Substitutions in a nanobody against a halobacterial DUF7718 domain-containing protein

Target sequence: MERFDSSDLGDYRGDTYLLVGFVEPDPHEYDEFDPAEDAVNYGWTLVQKAESPLDENVEIARMDTRHGQPHLDKEYLPRGTNEERKIFLEDGYSFERMRDYLLENWQKFADLHIHYNE

Starting nanobody (VHH): QVQLVESGGGLVQAGGSLRLSCAASGRTSGIIWIGWFRQAPGKERESVAAIDDSGSSTHYADSVKGRFTISRDNSKNTVYLQMNSLKPEDTAVYYCAAKGVFSRGGLAGFDYWGQGTQVTVSS

Backbone model:
């Protein structure tokens, strides 16, 4: 999947966050690309920026359509957690709706990430 | 794709100064860090300095802190490295490199590289 958009959400509790949109196929191969009409798969990921350029950024929540049904992945959960990591969403859950949901809730996800990974 | 073009290298006496420029073009929207790296003959490539996309976060190697300053001009999509109080051990090829949001850690996480510019510091 290729990056389509990204937004700096700003600082929260000592860390900086991004919201990154991605699509399939590669939108740069098109004169115009509309995710609603042209994307086979799409999604958004909420990312905590690493403090050092040599460290990885951390995904904390992701919404996408890959592997069939639209879903939300709770990347803030440690591996092996006895809690449901993936929440399935209604068919046709749009690229814009995913973005709006994450924009509205990103600080709640940041709080969960901090809680589970302190 | 992202293209990075370095300029400003050259020969300078110890104690002198140089300013390197890295002009970025192409698909820059996914880039989160632009940094300077250097490689002296027979040595591994090492990080020197980096600046994030907003310009608010910077990182420096210990060996250059207080002597080098990284900055950016978003209107020109250009990152600068001001190198002051240069020493012979700063002699190297300097590379500009860019890291995207999903890149892995370490040096391998910088996916886009310039061709490099030679900096030579004579005693």
């Amino acid at each position: 999947m290729e990056r389509f958009d990204s937004s700096d959400l700003g600082d929260y509790r000592g860390d900086t966050y991004l919201l990154v949109g991605f699509v399939e196929p590669d939108p740069h191969e098109y004169d115009e690309f509309d995710p609603a009409e042209d994307a086979v798969n799409y999604g958004w990921t909420l990312v905590q920026k690493a403090e050092s350029p040599l460290d990885e950024n951390v995904e904390i929540a992701r919404m996408d359509t890959r592997h069939g049904q639209p879903h939300l992945d709770k990347e803030y959960l440690p591996r092996g957690t006895n809690e449901e990591r993936k929440i399935f969403l209604e068919d046709g859950y749009s690229f814009e709706r995913m973005r709006d949901y994450l924009l509205e809730n990103w600080q709640k996800f940041a709080d969960l990430h901090i809680h589970y990974n302190e | 794709q992202v293209q990075l073009v370095e300029s400003g290298g050259g020969l300078v006496q110890a104690g002198g100064s140089l300013r390197l420029s890295c002009a970025a073009s192409g698909r820059t929207s996914g880039i989160i860090w632009i940094g300077w790296f250097r490689q002296a003959p027979g040595k591994e490539r090492e990080s020197v300095a980096a600046i994030d996309d907003s310009g608010s976060s910077t990182h420096y190697a210990d060996s250059v802190k207080g002597r080098f300053t990284i900055s950016r001009d978003n209107s020109k999509n250009t990152v600068y490295l001001q190198m002051n109080s240069l020493k012979p051990e700063d002699t190297a090829v300097y590379y500009c490199a860019a890291k995207g949001v999903f890149s892995r850690g370490g040096l391998a996480g910088f996916d886009y590289w310039g061709q490099g510019t030679q900096v030579t510091v004579s005693s």

The site combines strand residues of the target, including Glu2 to Ser6, Asp8, Thr16, Leu18, Val20, Thr45 and Val47, with a loop from Lys49 to Asn57, plus Asp26 and His28. Numbering is sequential along each chain, not by an antibody scheme. All structures and outcomes here are computed predictions, unverified by measurement.

Against the target, the R27Y+S103N+G106K mutant is predicted to perform about on par with the starting design. These substitutions remove a positive charge from the binder's CDR1 loop and add one to CDR3. Neither design settles into a reliable pose, so contacts cannot be compared, and the start remains the current lead.

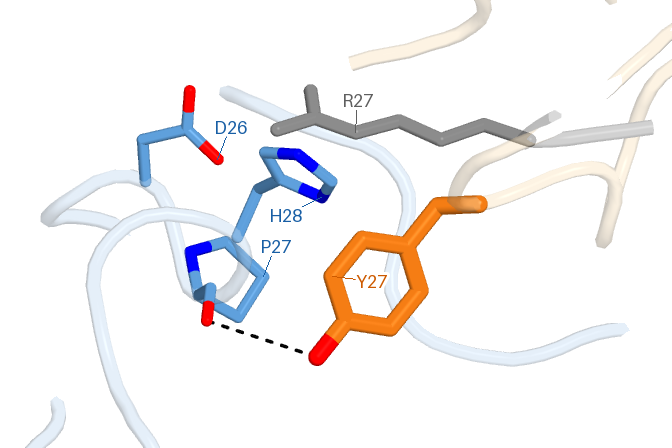
R27Y is shown near target Asp26, Pro27 and His28, with the old side chain gray, the new one orange and target residues blue. These views use one predicted model apiece and draw its polar contacts as dashes; a bond that most other predictions lack is treated as absent in the text.

For W33F+S103E+R104Y, predicted affinity falls relative to the current lead. CDR1 gets a smaller aromatic side chain and CDR3 becomes more negative, but with no dependable pose, contacts cannot explain the loss.

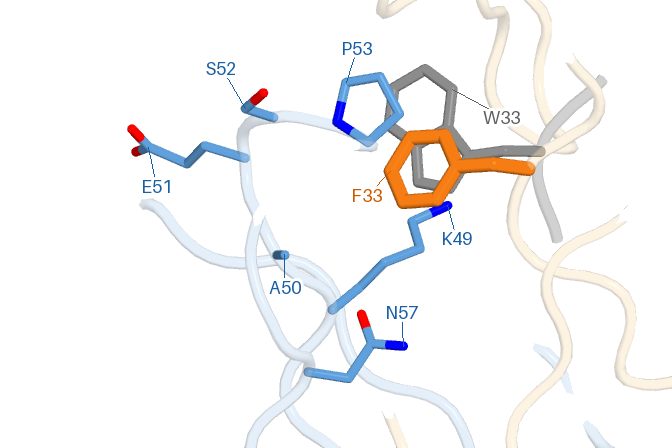
W33F is shown with target Lys49 to Pro53 and Asn57.

Should the binder carry G100E+L107F, its affinity is expected to rise. A credible pose now emerges, although binder Glu100 only grazes target Asn57 and binder Phe107 has no consistent partner. These sparse contacts do not explain the gain, and neither CDR3 substitution can be credited alone. Both are carried forward.

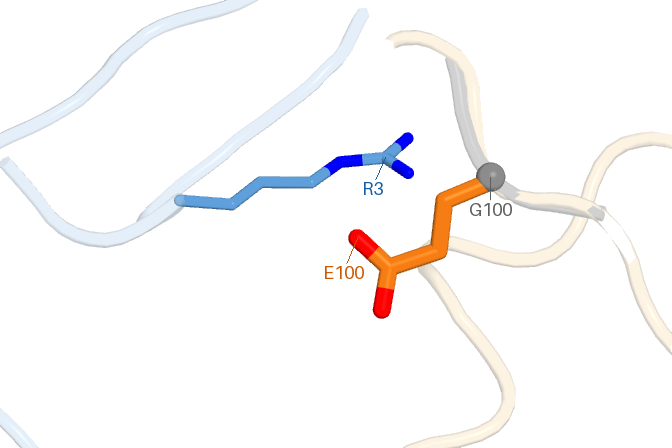
G100E is shown with target Arg3.

In silico, the affinity of D53Y+V101L declines relative to the current lead. In CDR2, binder Asp53 forms a salt bridge with target Lys49, which tyrosine exchanges for a hydrogen bond to target Asp8 and contact with Leu18. Binder Val101 rests against target Val20 and Val47; leucine keeps Val20 and the backbone hydrogen bond to target Asn57 but loses Val47. Either the missing charge pair or a poorer hydrophobic fit could be responsible.

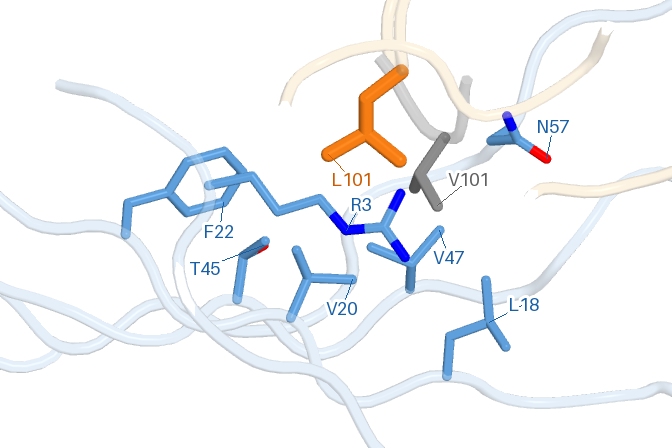
V101L is shown among target residues including Val20, Val47 and Asn57.

The V101L+F102S+A108N mutant is predicted to perform far worse than the current lead. It can no longer be placed reliably. In the lead, binder Phe102 lies against target Val20 and Thr45, while binder Ala108 makes no lasting contact. Serine probably leaves part of that strand surface uncovered, though its effect is not isolated.

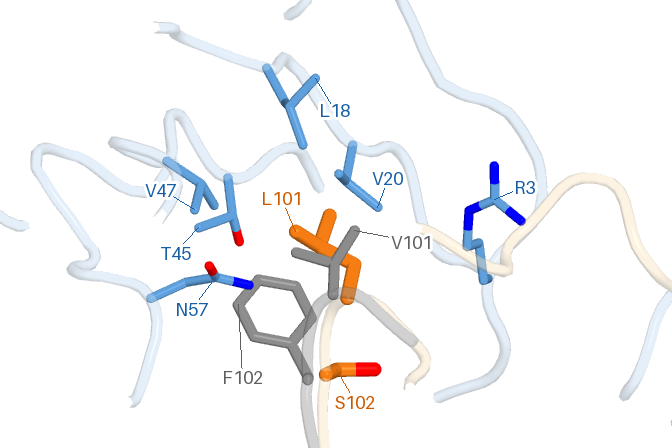
V101L and F102S are shown with target residues including Val20, Thr45 and Val47.

For S29A, computed affinity rises over the current lead. Binder Ser29 only brushes target Arg3 and Ser6, whereas alanine sits against target Asp5 and makes a backbone hydrogen bond to Arg3. Dropping the hydroxyl seems to let CDR1 settle closer to this strand. This mutant becomes the current lead.

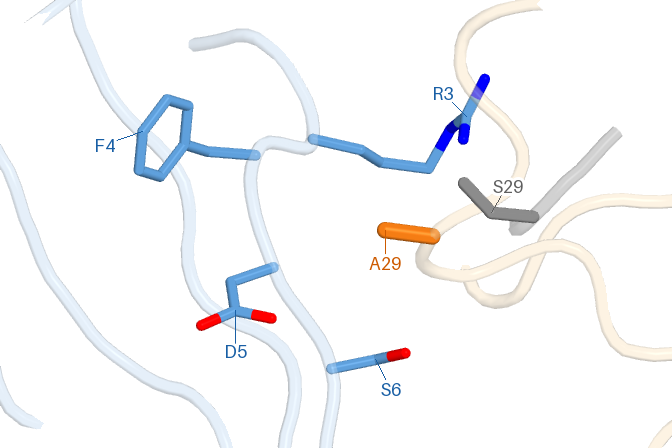
S29A is shown beside target Arg3 to Ser6.

With E100G+S103G, the binder's affinity is expected to fall. In the current lead, binder Glu100 now lies along target Arg3 and forms a salt bridge with it; glycine offers just a glancing contact with target Asn57. Binder position 103 skims target Glu56 either way, so the lost charge pair is the likelier cause, although added glycines may also loosen CDR3.

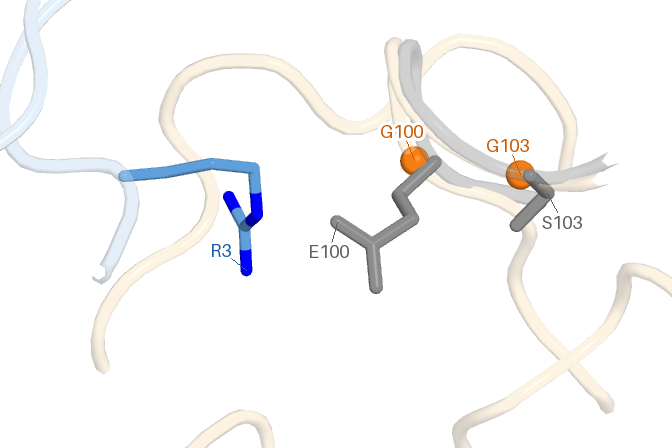
E100G and S103G are shown with target Arg3.

In silico, the affinity of S57T+F110I declines sharply from that of the current lead. No trustworthy pose remains. Binder Ser57 has only a marginal contact with target Glu51 in the lead, while binder Phe110 presses on target Pro53. Aromatic rings sit well against proline, making the lost ring a plausible but unisolated cause.

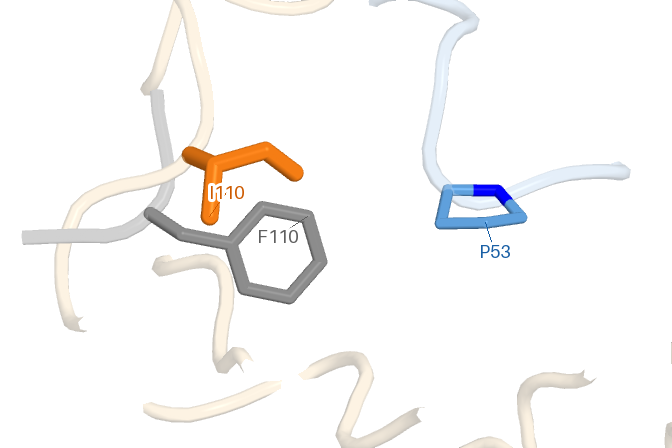
F110I is shown with target Pro53.

Against the target, R27V+E100A+R104S is predicted to perform worse than the current lead. Binder Val27 keeps the backbone hydrogen bond to target Arg3, and binder Ala100 still touches that arginine but cannot pair with its charge. Binder position 104 loses a faint contact with target Glu56. Elsewhere, hydrogen bonds appear to target Ser6 and Asp55, but those to Leu54 and Glu56 go, as does the contact of binder Trp33 with target Glu51. The result again suggests that the salt bridge matters, without isolating it.

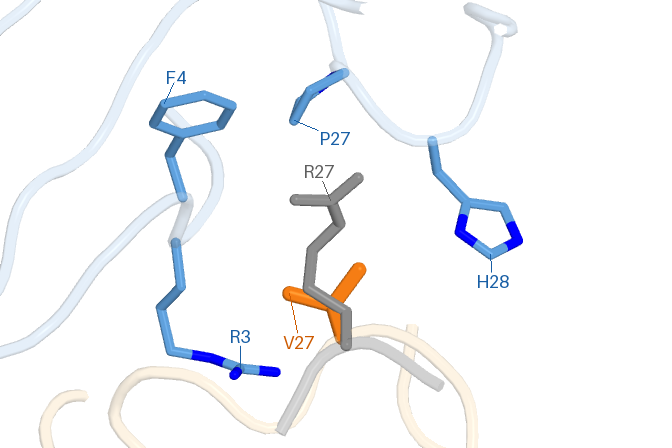
R27V is shown with target Arg3, Phe4, Pro27 and His28.

For G106M, predicted affinity falls far below that of the current lead. Binder Gly106 shares a backbone-to-backbone hydrogen bond with target Leu54, whereas methionine finds no stable partner. Its binder neighbours Gly105 and Phe107 let go of target Glu56 and Pro53, and new contacts with target His28 and Asp55 do not compensate. Glycine probably permits a backbone shape or close approach that a long side chain disrupts.

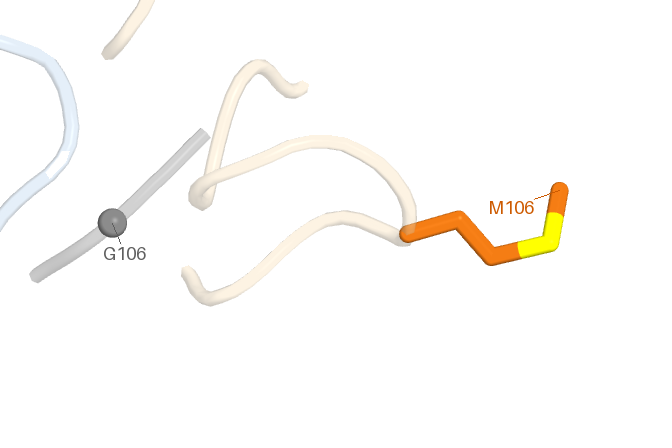
G106M is shown with the old binder laid onto the new pose and no target residue near enough to draw.

Should the binder carry W33T+K99L+E100Y, its affinity is expected to drop steeply. The pose becomes uncertain. In the current lead, binder Trp33 spans target Glu51, Ser52 and Pro53, binder Lys99 hydrogen-bonds to that proline's backbone, and binder Glu100 pairs with target Arg3. The broad ring, the donor and the negative charge all vanish together, so their shares cannot be separated.

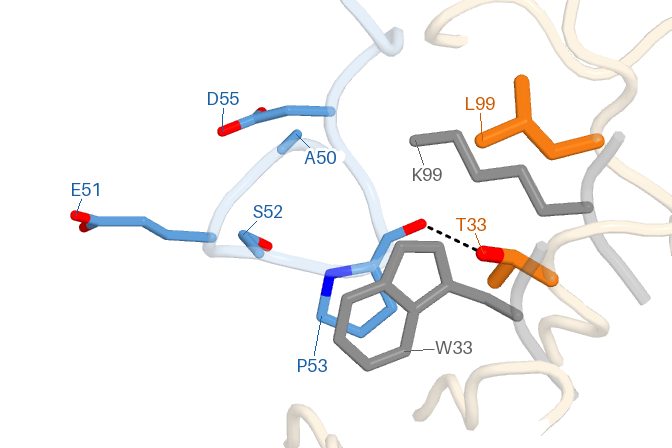
W33T and K99L are shown with target Ala50 to Pro53 and Asp55.

In silico, the affinity of A29L+G30L+S57R declines greatly relative to the current lead. Binder Leu29 touches target Phe4 in place of alanine's hold on Arg3 and Asp5. Binder Leu30 leans on target Arg3, which loses its hydrogen bond with binder Arg27 and its packing with binder Glu100. Binder Arg57 gains salt bridges to target Asp11 and Glu51 and a hydrogen bond to Thr16, but bulk in CDR1 may outweigh these gains.

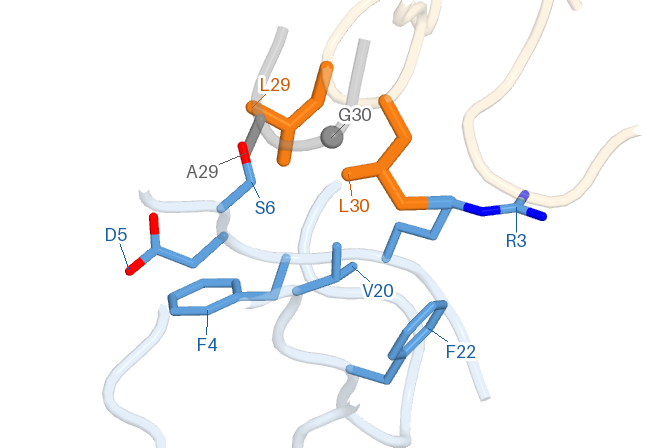
A29L and G30L are shown with target Arg3 to Ser6, Val20 and Phe22.

The G30Y mutant is predicted to perform far worse than the current lead. Binder Gly30 lies just within reach of target Arg3, Ser6 and Val20, and tyrosine alone is enough to leave the pose unresolved. There is probably no room for a large side chain here.

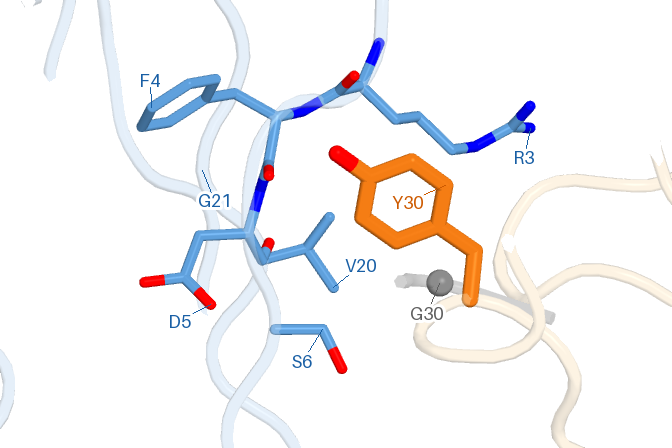
G30Y is shown with target Arg3 to Ser6, Val20 and Gly21.

For H59Y, modelled affinity rises relative to the current lead. Both side chains at this CDR2 position rest on target Pro53, but the larger ring may cover it better. Binder Ser57 and Arg104 draw closer to target Glu51 and Glu56, and binder Arg27 hydrogen-bonds to the backbone of target Pro27. The bond between binder Gly106 and target Leu54 disappears, suggesting that glycine's value goes beyond that bond. H59Y is kept.

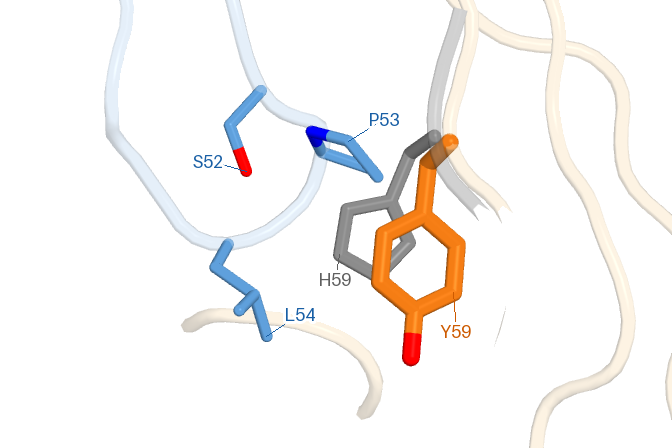
H59Y is shown with target Ser52, Pro53 and Leu54.

Should the binder carry I32V+D53S+S57Q, its affinity is expected to rise. Binder Val32 has less contact with target Leu18 than isoleucine does. Binder Ser53 replaces the salt bridge to target Lys49 with hydrogen bonds to Lys49 and Asp8. The longer binder Gln57 stays against target Glu51 and hydrogen-bonds to target Thr16 and the Ala50 backbone. Meanwhile, binder Arg27 leaves target Pro27 for salt bridges with Glu2 and Asp26, and binder Gly30 gains a backbone hydrogen bond to target Ser6. The wider polar network may explain the gain, and all three substitutions enter the current lead together.

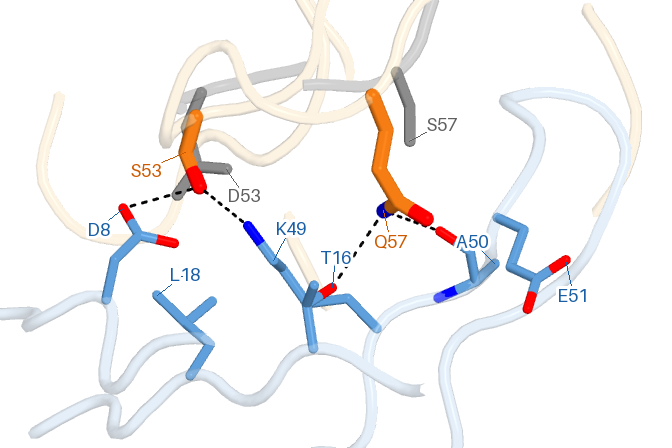
S57Q and D53S are shown with target Asp8, Thr16, Leu18 and Lys49 to Glu51.

In silico, the affinity of A29S+G30E+F107L declines far below that of the current lead. No convincing pose is found. In the lead, binder Ala29 and Gly30 follow target Arg3 to Ser6, and binder Phe107 covers target Pro53 and Leu54. Glutamate may crowd the strand, in keeping with the other replacements of Gly30, but the two reversions could also contribute.

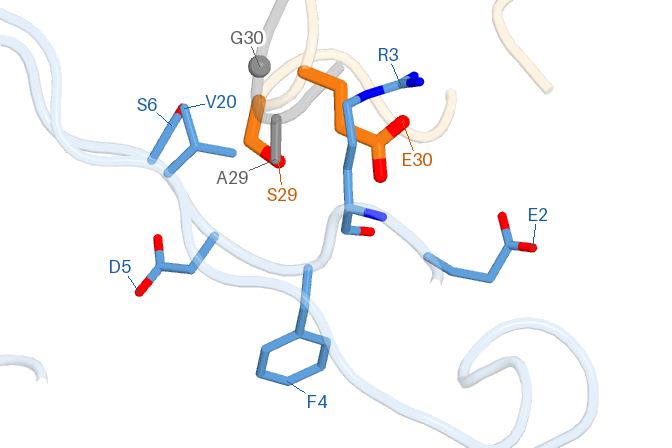
G30E and A29S are shown with the mutant laid onto the earlier design's pose, beside target Glu2 to Ser6 and Val20.

The best design overall carries S29A+I32V+D53S+S57Q+H59Y+G100E+L107F. It is predicted to bind far better than the start, through a confidently modelled interface.

Final sequence: QVQLVESGGGLVQAGGSLRLSCAASGRTAGIVWIGWFRQAPGKERESVAAIDSSGSQTYYADSVKGRFTISRDNSKNTVYLQMNSLKPEDTAVYYCAAKEVFSRGGFAGFDYWGQGTQVTVSS

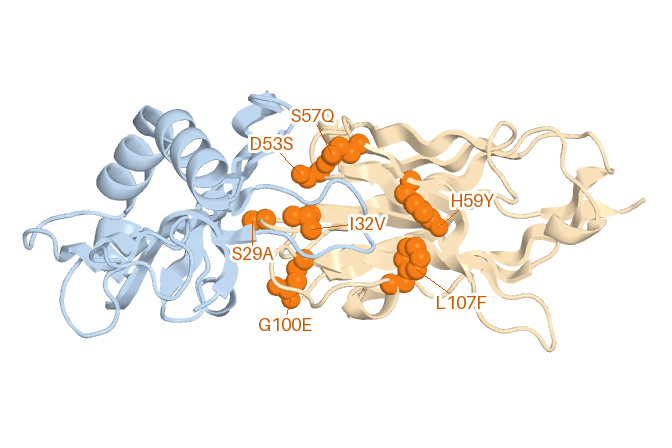
The whole final complex is shown with the target pale blue, the binder pale orange and side chains that differ from the start as orange spheres.

The predictions favor a binder that surrounds target Pro53 with aromatic rings, supplied by Trp33, Tyr59, Phe107 and Phe110, while binder Lys99, Gly105 and Gly106 hydrogen-bond to the same loop. Along the target's first strand, they favor small binder residues, Ala29 and Gly30. On the neighbouring strand surface, hydrophobic binder Val101 and Phe102 cover target Val20, Val47 and Thr45.

Complementary charges complete the modelled interface: binder Glu100 with target Arg3, binder Arg27 with target Glu2 and Asp26, and binder Asp52 with target Lys49. Neutral hydrogen-bonding side chains suit binder positions 53 and 57. The clearest things to avoid, each tested alone, are bulky replacements for binder Gly30 and Gly106. Combined substitutions also argue against removing the charge at binder position 100, enlarging Val101 or giving up the aromatic rings at the interface.